Biochemist: The target is an archaeal PadR family transcriptional regulator.

Target sequence: MSGTRPIKFRILEILLDGKEYWNYEIVSKIQEEYGMNSAYGRDSINFDIIELASGGMLKDVEQKIDEEGIYKKEFLLHKYVITDFGRSRGSDACLRNL

Starting minibinder: MRLLRVLRRKIRRYKREFPDTGFFDDAEESIEELMEAADNTDDPRVLGAIRGKLLGLWQKVVKAQFRAQQRRRAQ

Predicted starting complex, target first:
């Protein structure tokens, strides 16, 4: 029973375990949970990730070209980890208000 | 839109870091056009189109920086 939270808060919640995830792994999980299986939905979720990273809540720790097309062929893939700032926002906003 | 300003700052930084890469001059022109368009509208449909163009430009910019950095390391 997930997908009732705003997507950005759910992204932070997924990364609270402190592990590193590729952008496409995060996108795939959100698409499944929220039923956003279109190319538009995929791109919209990736935009939310970019917004979080630009706000300092996620850190981009590794990049590679998507040569195999796992997400979008020739796209630059990014691996993210939550920052201390993102952890504070994710713990307070997502979990305490449930 | 805050991400327009973020991308413009990235483009300006990458232009300084990789002056031999003409793409960042072109990207600077493109982001200025998007920012002007965003400043001249309140229509959600137009803003949505600008958001789509921003995402496309963002991808091109970060990929260009990644490739430029890889070329520098290979030297």
């Amino acid at each position: 029973m997930s997908g009732t939270r705003p997507i950005k808060f759910r992204i932070l919640e997924i990364l609270l375990d402190g592990k590193e995830y590729w952008n496409y792994e995060i996108v795939s999980k959100i698409q499944e949970e929220y039923g956003m299986n279109s190319a538009y939905g995929r791109d919209s979720i990736n935009f939310d990730i970019i917004e979080l990273a630009s706000g300092g809540m996620l850190k981009d720790v590794e990049q590679k070209i998507d040569e195999e097309g796992i997400y979008k062929k020739e796209f630059l893939l990014h691996k993210y980890v939550i920052t201390d700032f993102g952890r504070s926002r994710g713990s307070d906003a997502c979990l305490r208000n449930l | 839109m805050r991400l327009l300003r973020v991308l413009r700052r990235k483009i300006r930084r990458y232009k300084r870091e990789f002056p031999d890469t003409g793409f960042f001059d072109d990207a600077e022109e493109s982001i200025e056009e998007l920012m002007e368009a965003a400043d001249n509208t309140d229509d959600p449909r137009v803003l949505g189109a600008i958001r789509g163009k921003l995402l496309g430009l963002w991808q091109k910019v970060v990929k260009a920086q990644f490739r430029a950095q890889q070329r520098r390391r290979a030297q």

Structural biologist: All structures and changes in binding here come from computation, not measurement.

Biochemist: What happens with L3→R, W58→V and F66→D together in the binder?

Structural biologist: Originally, L3 rests against target F47 and E51, W58 against target I50, and F66 against target Q63, I65 and L76. Predicted affinity is far lower, so the start remains our reference, the design to build on. The model cannot place this variant reliably. Losing three large hydrophobic side chains probably strips away too much interface, though their effects cannot be separated.

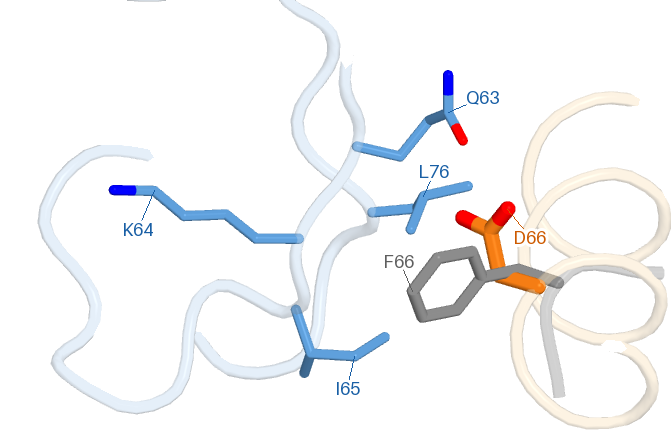
F66→D laid onto the starting pose, with the old side chain gray, the new one orange, and target Q63, K64, I65 and L76 blue. Dashes in these pictures mark polar contacts in a single prediction; the text goes by what most predictions agree on, which may be fewer bonds.

Biochemist: What about R5→Y, G52→M and V62→T?

Structural biologist: R5, in the binder's first helix, and G52, in its third, make no lasting target contact; V62 lies against target L76. This design is superior by the score and becomes the reference. Y5 stays uninvolved, M52 reaches target Y40, and T62 grazes target L76 and H78. Binder R51 gains a salt bridge to target E51, and binder L55 meets target D43. Methionine may help by covering surface that glycine cannot reach, but no single mutation can take the credit.

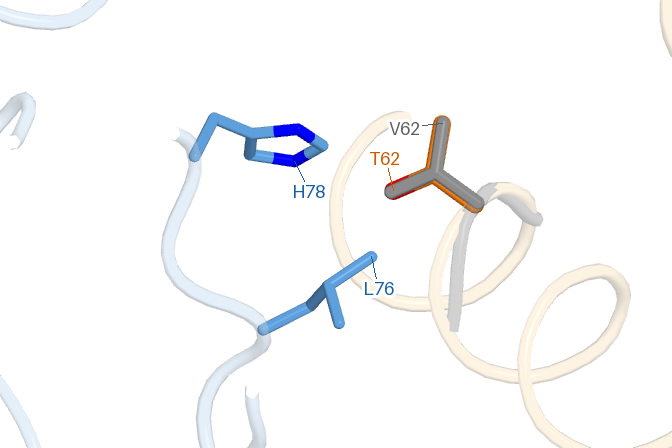
V62→T beside target L76 and H78.

Biochemist: And Q59→L?

Structural biologist: Q59, in the third helix, leans on F75 in a target strand. The design is less likely to bind, by the model. Leucine still touches F75, while binder K63 shifts its packing from target I65 to E74. That shift, or the loss of a polar group near the strand's backbone, may be the cost.

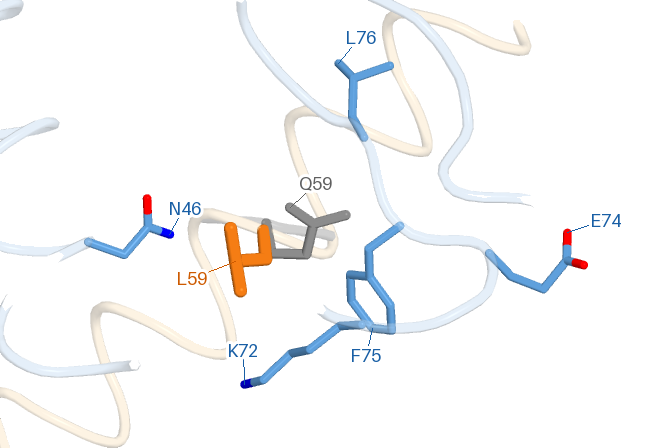
Q59→L with target E74, F75 and L76.

Biochemist: How does L55→M fare?

Structural biologist: L55 sits against D43 and F47 on a target helix. Predicted affinity is about the same, so leucine stays. Methionine keeps both contacts, and binder W58 adds one with target F47. Either hydrophobic side chain seems able to fill this space.

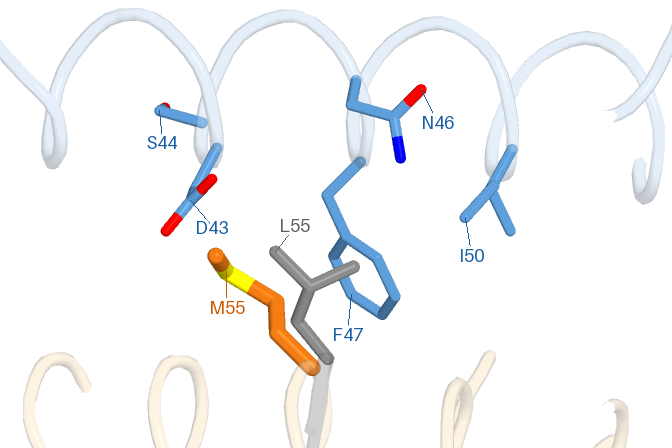
L55→M near target D43, F47 and I50.

Biochemist: What does F66→L do?

Structural biologist: F66, late in the third helix, spans target strand residues Q63, I65 and L76. This design is far inferior by the score. Leucine retains only I65, although binder M52 picks up target S44. Hydrophobicity alone appears insufficient here: the patch probably needs a broad, flat ring to cover it.

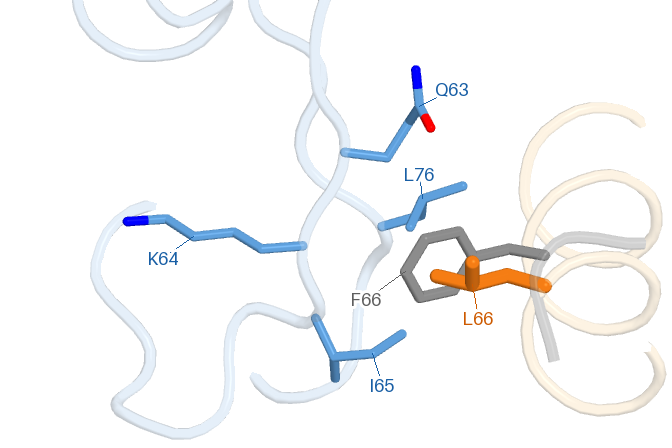
F66→L with target Q63, I65 and L76.

Biochemist: And R51→Y in the binder?

Structural biologist: The arginine lies along target F47 and pairs with target E51. Predicted affinity is lower. Tyrosine preserves the F47 contact but cannot form the salt bridge. Arginine likely suits this spot because it offers both a hydrocarbon stem for the ring and a positive tip for nearby acids.

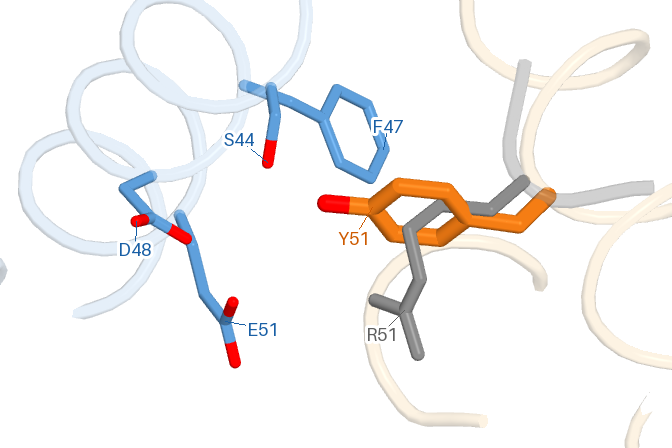
R51→Y beside target F47, D48 and E51.

Biochemist: What comes of I31→L, R45→V and M52→L?

Structural biologist: I31, in the second helix, and R45, in the third, have no stable target partner, while M52 rests on target Y40. By the model, the design is less likely to bind. L52 only brushes Y40. Its shorter reach could matter, but so could effects of the other two mutations on the binder's own fold.

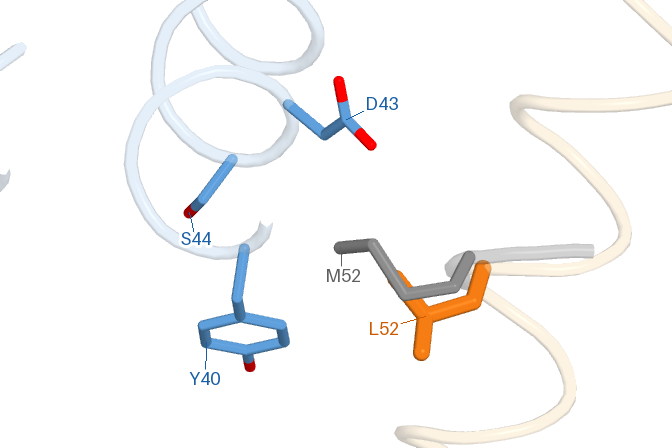
M52→L with target Y40, D43 and S44.

Biochemist: What about L3→A?

Structural biologist: L3 presses against target F47 and E51. Predicted affinity is higher, making this the new reference. Alanine only lightly touches target F47, I50 and S54, but its neighbors engage: binder M1 meets target F47, and binder R2 and V6 meet target S54. A smaller side chain apparently lets the first helix settle closer, so trimming one residue can extend the interface.

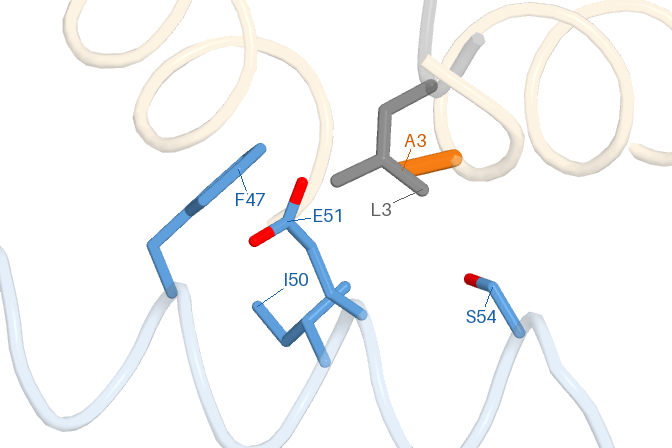
L3→A among target F47, I50, E51 and S54.

Biochemist: Suppose M1→L, A3→E and R51→A are combined?

Structural biologist: M1 contacts target F47, and A3 skims target F47, I50 and S54. Binder R51 also touches F47 and, in this reference, pairs with target D48. The design is much less likely to bind, by the model. L1 disengages, A51 keeps F47 without the salt bridge, and E3 lies against target F47 and E51, bringing two negative charges together. Binder R2 and M52 lose target S54 and Y40, respectively. Repulsion and the missing positive charge plausibly both contribute.

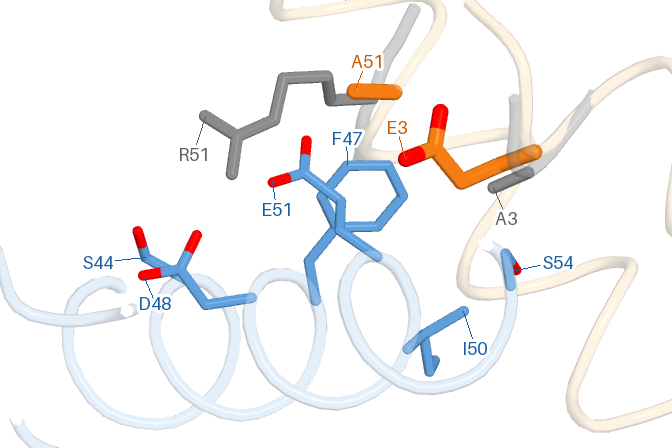
A3→E and R51→A with target F47, D48, E51 and S54.

Biochemist: How about R2→L, Q59→F and R67→D?

Structural biologist: R2 touches target S54, Q59 touches target F75, and R67 forms a salt bridge with target E74. The design is roughly level by the score, and the reference stands. L2 keeps S54, F59 contacts target Y71 and F75, and D67 merely grazes target I65. Binder W58 meets target H78, and binder T62 hydrogen-bonds to it. Binder K63 trades its hydrogen bond to target E74's backbone for packing. Gains and losses may cancel.

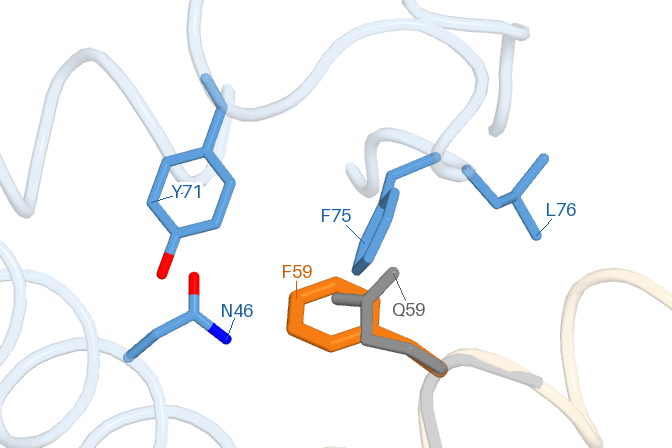
Q59→F near target Y71, F75 and L76.

Biochemist: And T62→E, K63→H and R67→E?

Structural biologist: T62 rests on target H78. K63 lies against target I65 and hydrogen-bonds to the backbone of target E74, whose side chain pairs with binder R67. Predicted affinity is much lower. E62 hydrogen-bonds to H78 and H63 keeps I65, but both links to E74 vanish, with E67 left unpartnered. Binder M1 and R2 lose their contacts too. Removing those links with little compensation, while adding negative charge, may explain the drop.

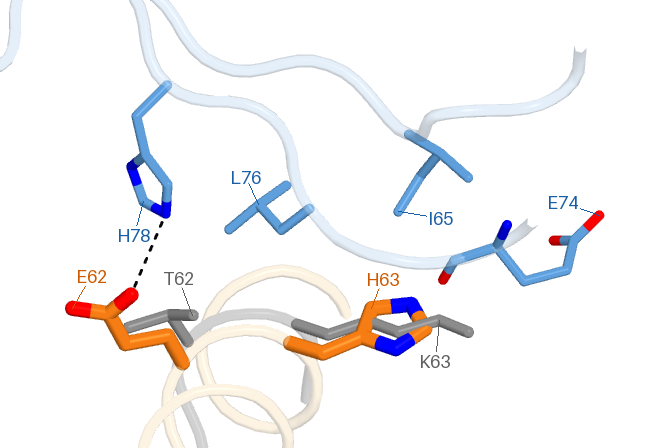
K63→H and T62→E with target I65, E74, L76 and H78.

Biochemist: What happens with Q59→D?

Structural biologist: The reference's glutamine sits against target F75. This design is more likely to bind, by the model, and takes over as the reference. Aspartate keeps F75 and adds a hydrogen bond to target L76's backbone. Elsewhere, binder A3's backbone hydrogen-bonds to target E51, and binder M52 reaches target D43. The short carboxylate seems well placed to accept a bond from the strand, something leucine's side chain cannot do.

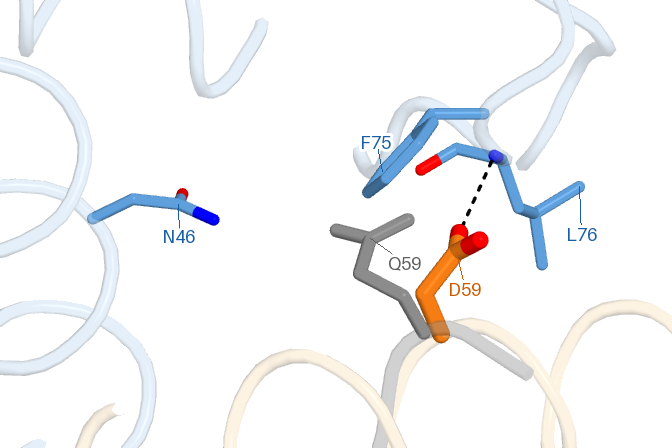
Q59→D beside target N46, F75 and L76.

Biochemist: What does M52→E do?

Structural biologist: M52 now covers target Y40, D43 and S44. Predicted affinity hardly changes, and methionine is retained. Glutamate makes only a glancing contact with Y40, so the contacts do not explain the tie. It cautions against treating methionine's packing as essential.

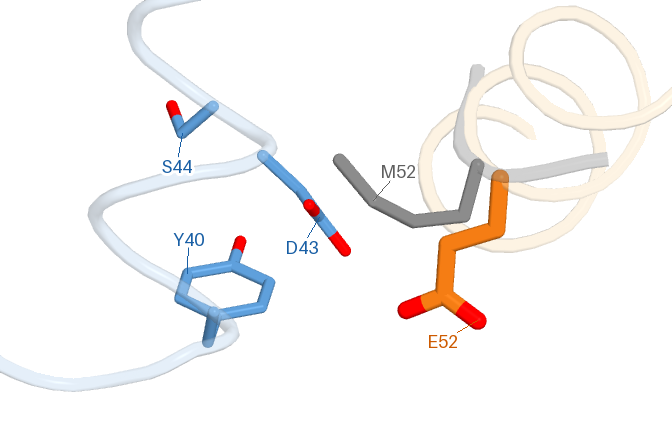
M52→E near target Y40, D43 and S44.

Biochemist: What about V6→P, L55→I and K63→M?

Structural biologist: V6 touches target S54, L55 touches target D43 and F47, and K63 holds target I65 and the E74 backbone. By the score, the design is greatly inferior. P6 keeps S54, I55 keeps only F47, and M63 contacts target I65, F75 and L76 without the hydrogen bond. Binder W58 gains target H78, but binder M1 and R2 lose their contacts and A3 its hydrogen bond. Proline may distort the first helix, though the other mutations could share the blame.

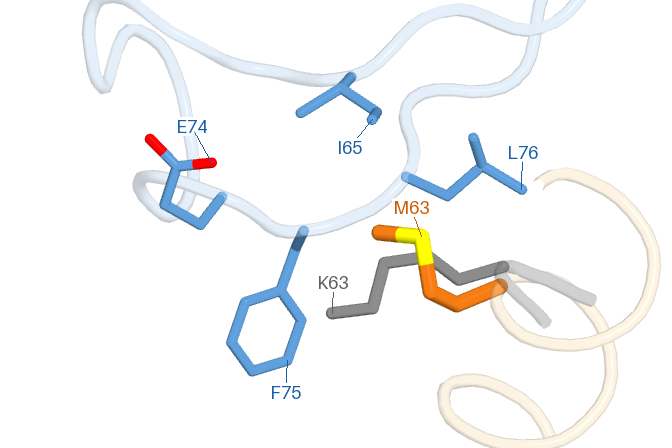
K63→M with target I65, E74, F75 and L76.

Biochemist: And A3→S?

Structural biologist: A3 touches target F47, and its backbone bonds to target E51. The design is about as likely to bind, by the model, so alanine stays. Serine keeps that bond and adds another to E51, but the F47 contact goes, as does binder M52's contact with target S44. Small size may matter more here than polarity.

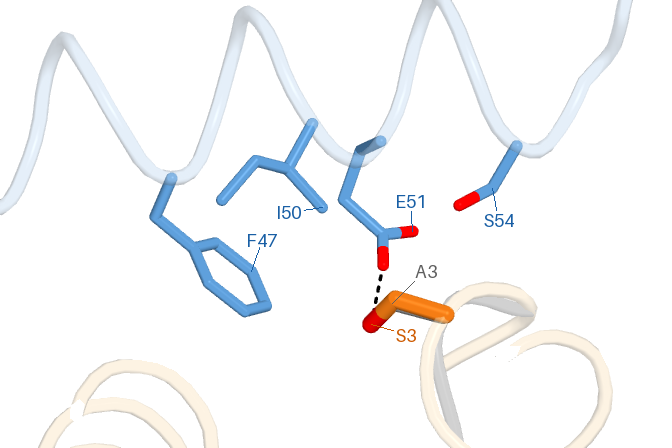
A3→S beside target F47, E51 and S54.

Biochemist: How does T62→R compare?

Structural biologist: T62 lies against target H78. The score is essentially unchanged, as is the reference. Arginine keeps H78 and adds a salt bridge to target D60. The cost of shedding water and immobilizing a long side chain may offset that attraction.

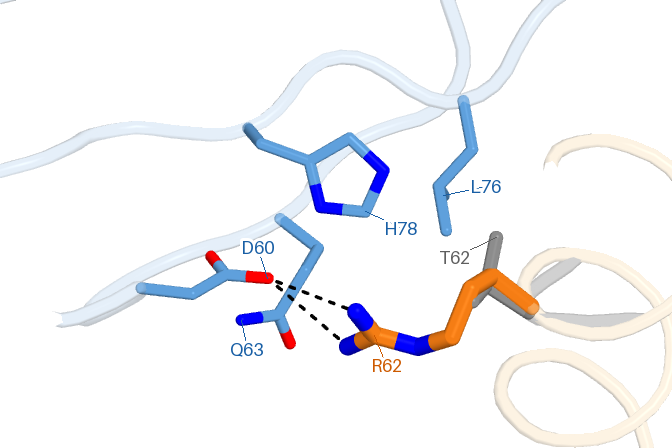
T62→R with target D60 and H78.

Biochemist: What about F66→W?

Structural biologist: F66 covers target Q63, I65 and L76. Predicted affinity is similar, and phenylalanine stays. Tryptophan reaches the same residues, although binder R67 loses its salt bridge to target E74. Set beside the leucine result, this supports a need for a broad aromatic face.

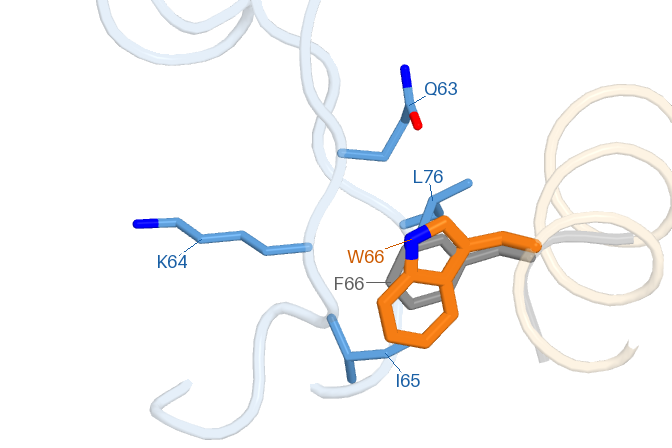
F66→W against target Q63, I65 and L76.

Biochemist: Which design is best overall?

Structural biologist: The one carrying L3→A, R5→Y, G52→M, Q59→D and V62→T. Its predicted affinity is far higher than the start's, and its interface is modelled with confidence.

Final sequence: MRALYVLRRKIRRYKREFPDTGFFDDAEESIEELMEAADNTDDPRVLGAIRMKLLGLWDKVTKAQFRAQQRRRAQ

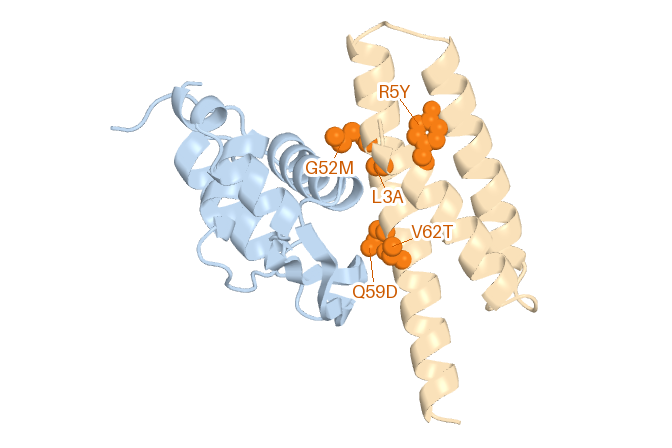
The final complex, with the target pale blue, the binder pale orange, and side chains that differ from the start as orange spheres.

Biochemist: So what does this target want from a binder?

Structural biologist: The predictions favor a third helix that bridges two patches. At the target's helical patch, binder L54, L55 and W58 supply hydrophobic side chains for target F47 and I50, with methionine tolerated at 55. Binder R51 adds packing and positive charge near target acids, although its salt bridge does not persist in the final model. At the target's strands, the predictions favor an aromatic ring at binder position 66 and aspartate at 59, with binder K63 and R67 reaching target E74.

In the binder's first helix, a small residue at position 3 appears to let its neighbors reach target F47 and S54. Binder positions 52 and 62 are more forgiving. The predictions disfavor leucine at 59 or 66 and tyrosine at 51. With less certainty, because the mutations come in groups, they also argue against a charge at 3, proline at 6, a small residue at 58, and replacing K63 and R67 together.